# Side-chain replacements in a minibinder for an AfsR/SARP regulator

The binder covers a mostly helical surface of an AfsR/SARP family transcriptional regulator from Lentzea, where nonpolar side chains lie among charged and polar ones. Every structure and binding effect here comes from computation, not measurement.

Target sequence: MEFRLLGQFELRDGDRNHHLGGPMQRTLLAHLLLADQTARTTGDLTRRLWGTTATDGSTSTLQVHVLRLRRLLKATGCEATIETSPGAYRISLGTDTADATEFHRRIGEARHAGDLGSELSALDAALDLWHGTPLTGVIADWQRFPEVRALTEARDEARARRAELAMILGKVPDLQDLRDLVAEHPDREQNRHLLMWALHRAGRRREALATYEDAYRYSVGELGLEPCRQLKELQHLVLSGG

Starting binder: MSEIIRVLLQQLDKMDAVEVFFAALYLAFYISENGDPEDFLDFVKEQREKYAKGASDEEIVEAFKEYLKSLQ

Predicted complex (target, then binder):
Amino acid sequence: MEFRLLGQFELRDGDRNHHLGGPMQRTLLAHLLLADQTARTTGDLTRRLWGTTATDGSTSTLQVHVLRLRRLLKATGCEATIETSPGAYRISLGTDTADATEFHRRIGEARHAGDLGSELSALDAALDLWHGTPLTGVIADWQRFPEVRALTEARDEARARRAELAMILGKVPDLQDLRDLVAEHPDREQNRHLLMWALHRAGRRREALATYEDAYRYSVGELGLEPCRQLKELQHLVLSGG
Amino acid sequence: MSEIIRVLLQQLDKMDAVEVFFAALYLAFYISENGDPEDFLDFVKEQREKYAKGASDEEIVEAFKEYLKSLQ
């Protein structure tokens, strides 16, 4: 079975989705899965679940939720189990999978790839695991947690690298995804330059020029930032010729 | 970097001078982090001036190939 975290939070068995319990069971399960099969202390788990409102009874309440989550997992027939050690819990997946774990593995494969084509293939496989905003359907401020921020940043770095490799290998990347990436991170000038290059290769010269003009206006007007002198001079040299 | 430069050298003959200049704009980030960006900026400025004065696409492409080879 597959635990999906990189979008709607689900446990899938082929085409079938399994119910993952009430809000607290889903939140606890998500925090255990985000630990990538390492143990989380009871103190860490109580802070994640209840924040500064944790009380002396929070450990006992956590134990009840762990018991309920164990029963839920058993009822689904998945091989995942919650293991107790002194003052800690961890989830073991057995033969089940988690998309976040697979994503990290695919990024590792890309990092260690022997050629650019193999790296691109691994990045495509990693990015195909994403189907939306992480942990959709579990109500929490997930972006405050470093594991979720790290997943999101790794995805966005992979998106940029995928587009770069496509260009270097003589292809045209997914222009809409690259536009979206530039819009999401307008301060990342490297992505903007890659988009301009990709648009030119696709025969869309006026859009390449418009992309620069919009991004420059945004950097100066919205953020009060100026490109460094050397980069500004190069940008003017390249764009004025066309 | 050396793999990117090696593969890019294989693709340069398929580019016109304008695309080479867009690629150069992208490459400036790598050079600014890993090399001498003022030397690269001077080189690109020289090639833009040559192109404006009528240098062929092939002349520009060959100049960039020689520059990229010098980085390896």

The binder has 72 residues in three helices, so every residue numbered above 100 belongs to the target.

## 1. D16N+E19F+R48L

Binder Glu19, in helix 2, hydrogen-bonds to target Trp197 and forms a salt bridge with Arg201. Loop residue Asp16 grazes His200, and Arg48 in helix 3 rests against Leu237.

Predicted affinity is much lower, and no bound arrangement is modelled reliably. Phenylalanine cannot make Glu19's polar bonds, which may contribute.

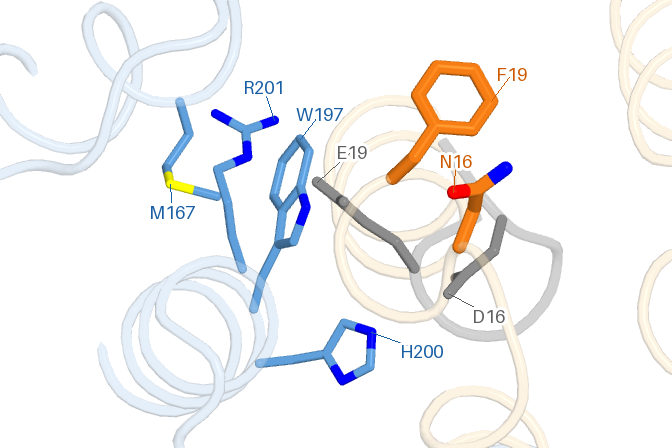
E19F and D16N overlaid on the earlier pose near Trp197, His200 and Arg201, with old side chains gray, new ones orange and target residues blue. Dashes in these pictures mark polar contacts in a single prediction; some don't hold up in repeat predictions, and the text doesn't count them.

## 2. E19S+F22T

Glu19 changes alongside Phe22, whose ring sits among Met196, Trp197, His200 and Val238.

The predicted loss is large, with the binder's placement uncertain. The shorter side chains probably sacrifice both the salt bridge and much nonpolar contact.

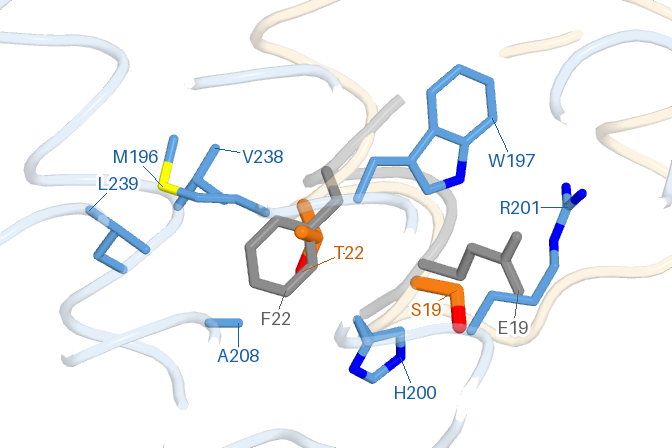
F22T and E19S overlaid on the earlier pose near Met196, Trp197, Arg201 and Val238.

## 3. E19Q+F29V+E38D

Besides Glu19, this variant replaces Phe29, which lies against Glu189, Gln190 and His193, and helix 3's Glu38, which pairs with Arg229.

The predicted effect is strongly negative, leaving no trustworthy pose. Lost charge at 19, lost bulk at 29 or shorter reach at 38 could each matter.

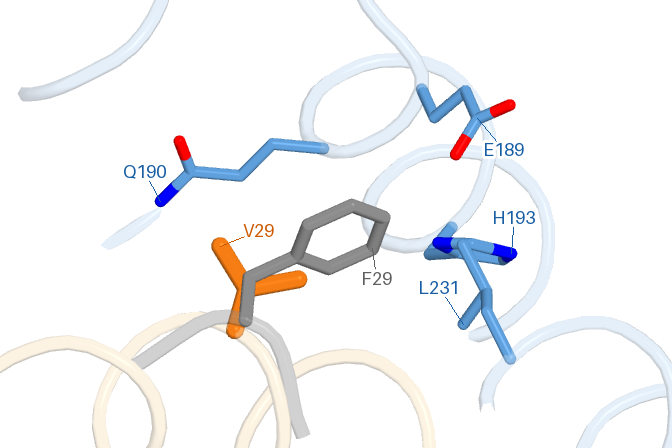
F29V overlaid on the earlier pose near Glu189, Gln190 and His193.

## 4. L8R+E19V+L25I

Leu8 in helix 1 brushes Ile168 and Trp197, Glu19 bonds to Trp197 and Arg201, and Leu25 meets His193 and Leu234.

Predicted affinity is far lower, and the pose is unresolved. Valine cannot pair with Arg201, and the β-branched valine and isoleucine may weaken helix 2.

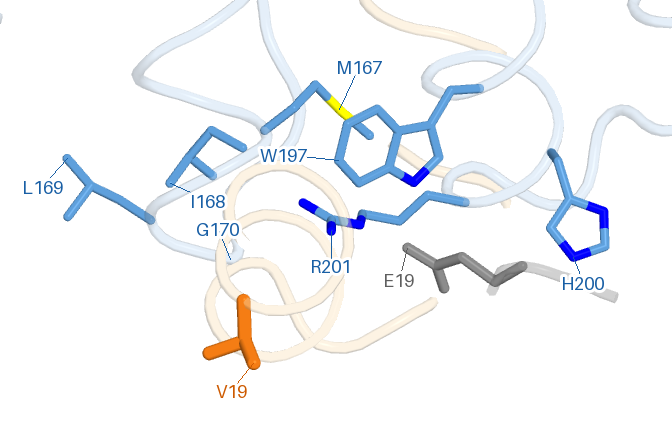
E19V overlaid on the earlier pose near Trp197, His200 and Arg201.

## 5. E3A+I4P+V7F

All three helix 1 residues touch Leu116. Ile4 and Val7 also meet Ile168, and Val7 reaches Leu169.

A large predicted loss follows, without a dependable pose. Proline may distort the helix, and phenylalanine may crowd this nonpolar patch.

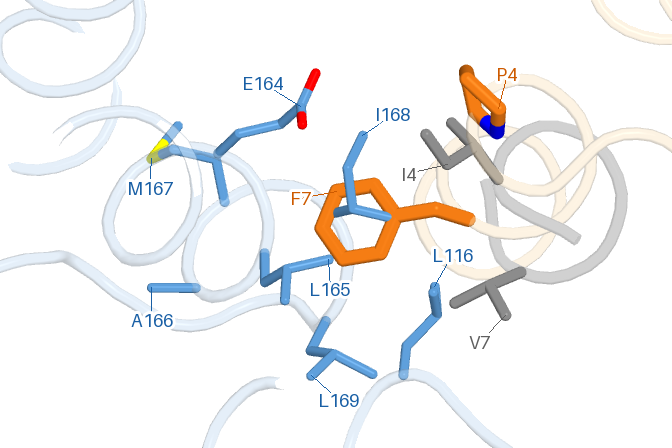
V7F and I4P overlaid on the earlier pose near Leu116, Ile168 and Leu169.

## 6. F29Y+Y30R

Late in helix 2, Phe29 contacts Glu189, Gln190 and His193, while Tyr30 hydrogen-bonds to Glu164.

Predicted affinity is higher, and this variant becomes the running best. Tyr29 keeps a ring against Gln190 and His193, and Arg30 forms a salt bridge with Glu164. That pairing plausibly outweighs repulsion from nearby Arg161, though neither replacement is tested alone.

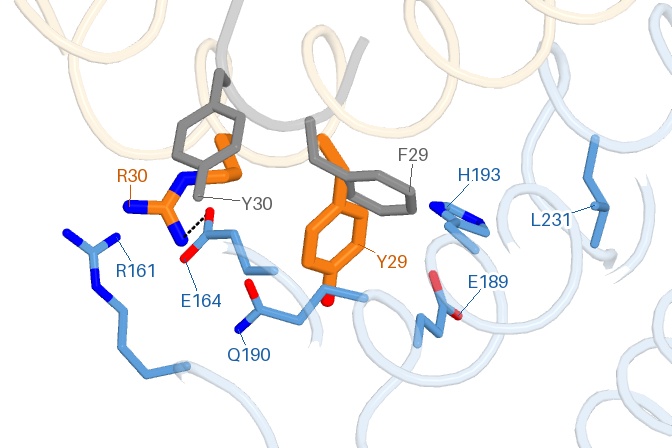
F29Y and Y30R with Arg161, Glu164, Gln190 and His193.

## 7. E19I+Y29Q+L41Q

Glu19 bonds to Trp197 and Arg201, Tyr29 lies against Gln190 and His193, and Leu41 in helix 3 touches Gln230.

The predicted effect is sharply negative. Ile19 still meets His200 and Arg201 but makes no polar bonds, and neither glutamine holds a lasting contact. The cost is probably spread across these sites.

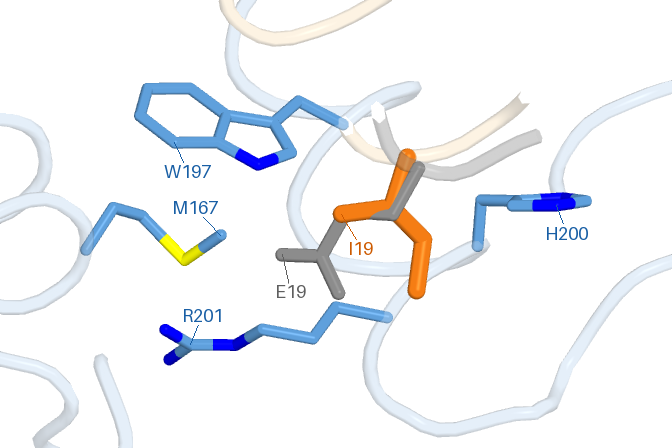
E19I with Trp197, His200 and Arg201.

## 8. Q11N+F21R

Gln11 in helix 1 rests against Leu169, and Phe21 in helix 2 against Leu237.

This variant carries a large predicted loss. Asn11 hydrogen-bonds to the Ile168 backbone, while Arg21 lies along Leu237 and Val238. Placing a charge against nonpolar side chains may cost more than the new bond returns.

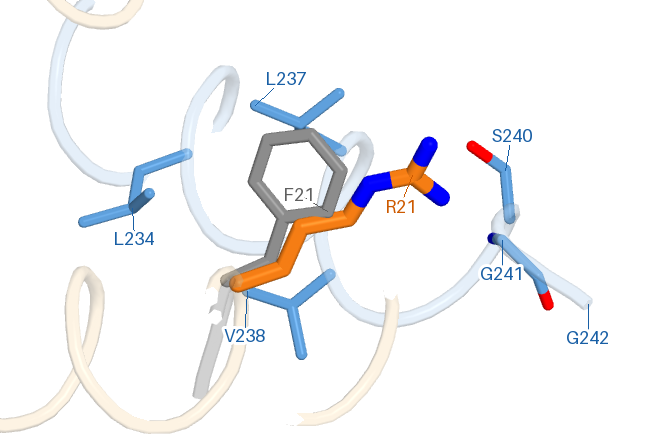
F21R with Leu234, Leu237 and Val238.

## 9. Q11L+V18Y

Gln11 touches Leu169, and Val18, early in helix 2, touches His200.

Predicted affinity is much lower. Leu11 shifts to Ile168 and Gly170, Tyr18 reaches Gly241 instead of His200, and a hydrogen bond from Asp16 to His200 disappears. Tyrosine may be too bulky for valine's place.

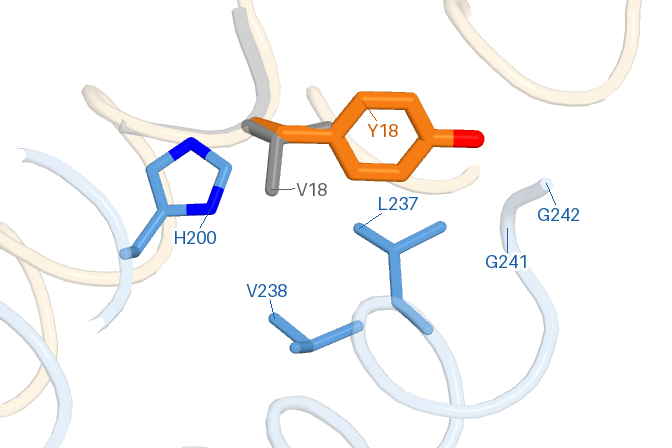
V18Y with His200, Val238 and Gly241.

## 10. F21P+R48Y

Phe21 and Arg48 both contact Leu237, and Arg48 also lies against Glu233.

The result is a steep predicted loss. Both new residues touch Leu237, but Tyr48 trades Glu233 for His236, and Asp16 loses its His200 bond. Proline, lacking a backbone NH, likely disturbs helix 2.

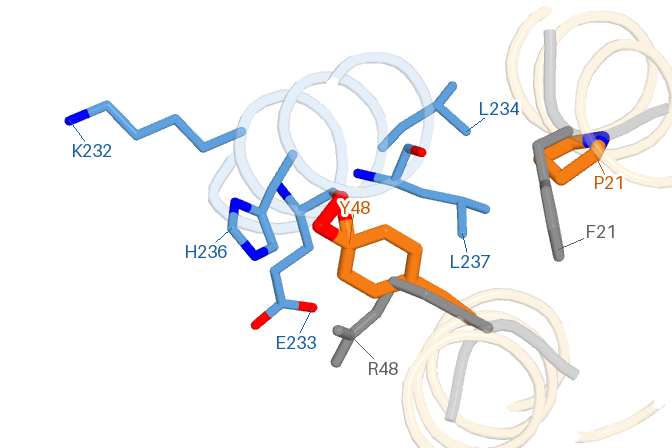
R48Y and F21P with Glu233, His236 and Leu237.

## 11. L8A+F21A

Leu8 makes only glancing contact with Ile168 and Trp197, while Phe21 leans on Leu237.

Predicted affinity is far lower. Ala8 skims Ile168, Ala21 scarcely reaches Leu234 and Leu237, and Gln11 leaves Leu169. Removing so much nonpolar bulk may loosen the interface or the binder's own core.

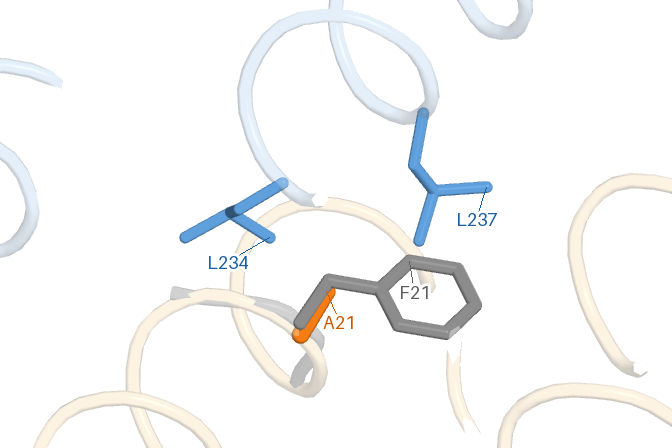
F21A with Leu234 and Leu237.

## 12. F21L+L25Q

Phe21 contacts Leu237, and Leu25, one turn along, sits among His193, Gln230, Leu231 and Leu234.

The predicted effect is negative, though milder than the earlier losses. Leu21 retains Leu237, while Gln25 loses Leu231 and hydrogen-bonds to the Gln230 backbone. Leucine may partly stand in for the ring, and glutamine may suit its partly nonpolar surroundings poorly.

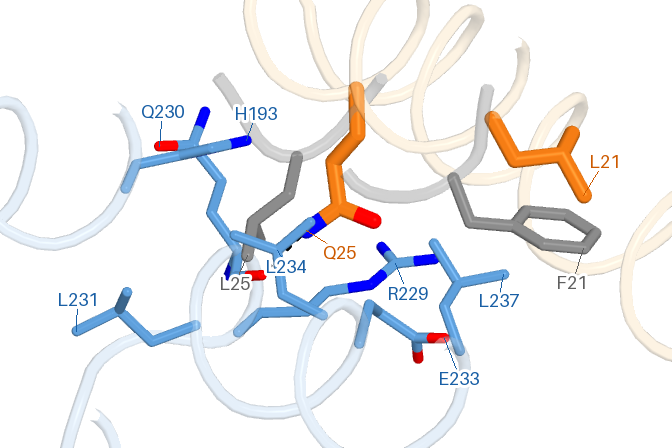
L25Q and F21L with His193, Gln230, Leu231, Leu234 and Leu237.

## 13. N34E+R48H

Asn34, in helix 2, has no persistent target partner. Arg48 lies against Glu233 and Leu237.

A predicted gain makes this the running best, retaining Tyr29 and Arg30. His48 meets His236 and Leu237, while Glu34 finds no lasting partner either. The backbones of Phe22 and Tyr26 gain hydrogen bonds to His193, although Asp16 loses its His200 bond. These contacts do not clearly explain the gain.

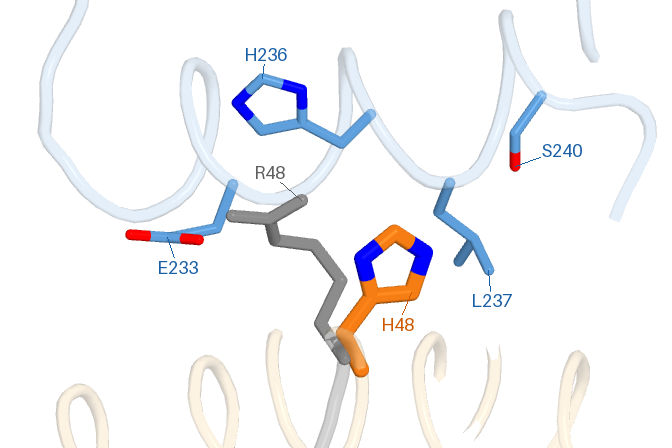
R48H with Glu233, His236 and Leu237.

## 14. A28G+D39P+H48R

Ala28 in helix 2 touches Gln230, Asp39 in helix 3 has no stable target contact, and His48 meets His236 and Leu237.

Predicted affinity is higher, so all three carry into the running best. Gly28's backbone hydrogen-bonds to Gln230, and the restored Arg48 forms a salt bridge with Glu233. Tyr29 now hydrogen-bonds to Glu189, and Arg30 to Gln190. Glycine may let helix 2 settle closer, while Pro39, without a target partner, may steady the start of helix 3.

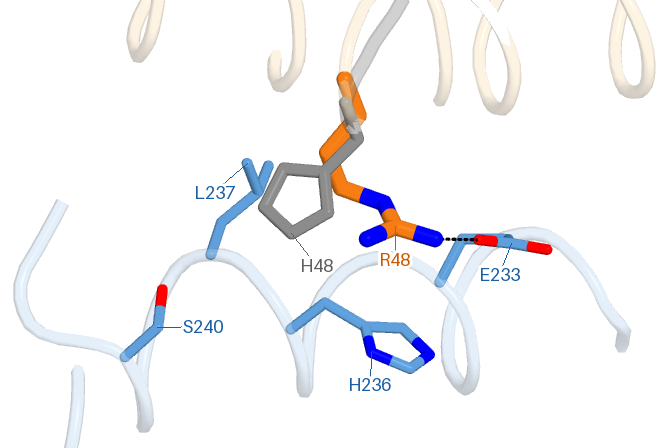
H48R with Glu233, His236 and Leu237.

## 15. E19R+Y29I

Glu19 bonds to Trp197 and Arg201. Tyr29 hydrogen-bonds to Glu189 and lies against Gln190, His193 and Gln230.

The predicted loss is large. Arg19 merely grazes Gly170, plausibly repelled by Arg201. Ile29 keeps tyrosine's other neighbours but cannot bond to Glu189.

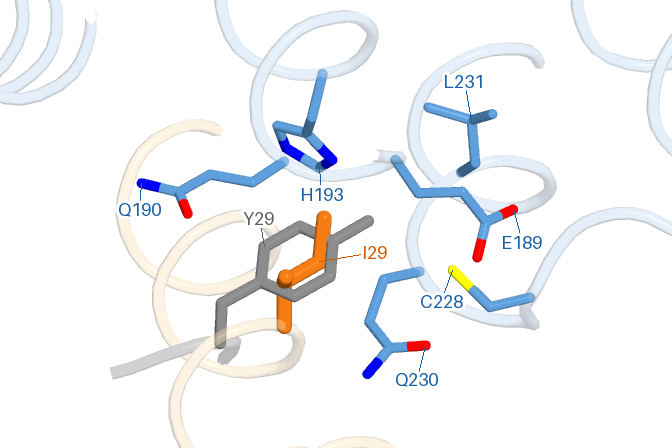
Y29I with Glu189, Gln190, His193 and Gln230.

## What the predictions favor

Variant 14 is best overall, with a confidently modelled interface and much higher predicted affinity than the start. It differs by A28G+F29Y+Y30R+N34E+D39P.

Final binder: MSEIIRVLLQQLDKMDAVEVFFAALYLGYRISEEGDPEPFLDFVKEQREKYAKGASDEEIVEAFKEYLKSLQ

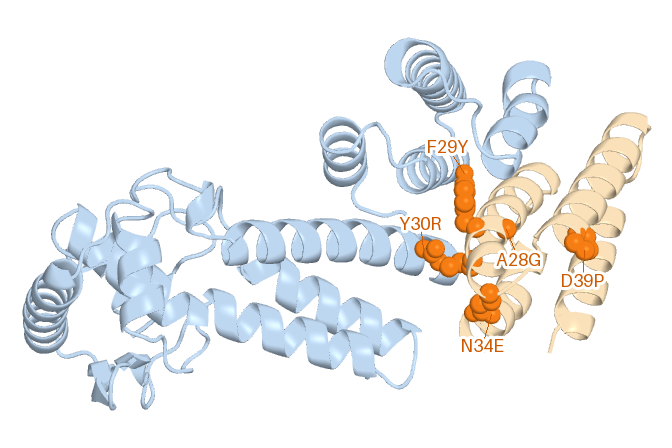
The final complex, with the target pale blue, the binder pale orange and side chains that differ from the start as orange spheres.

Because replacements always come in groups, preferences at single positions are inferences. Helix 2 carries most of the interface. The predictions favor glutamate at 19, facing Trp197 and Arg201, since every variant replacing it suffers a large predicted loss. They also favor aromatic rings at 21, 22 and 26 against the surface formed by Leu237, Met196 and Trp197, compact valine at 18, and leucine at 25 beside Leu234. Further along, they favor glycine at 28, tyrosine at 29 for Glu189, and arginine at 30 for Glu164.

On the flanks, helix 1 offers aliphatic Ile4, Val7 and Leu8 to the patch of Leu116, Ile168 and Leu169. Helix 3 offers acidic Glu38 and Asp42 to Arg229. Position 48 accommodates histidine or arginine, with arginine able to pair with Glu233.

The predictions argue against removing or reversing the charge at 19, shrinking the interface rings, placing polar side chains at 21 or 25, and putting proline within helix 1 or 2.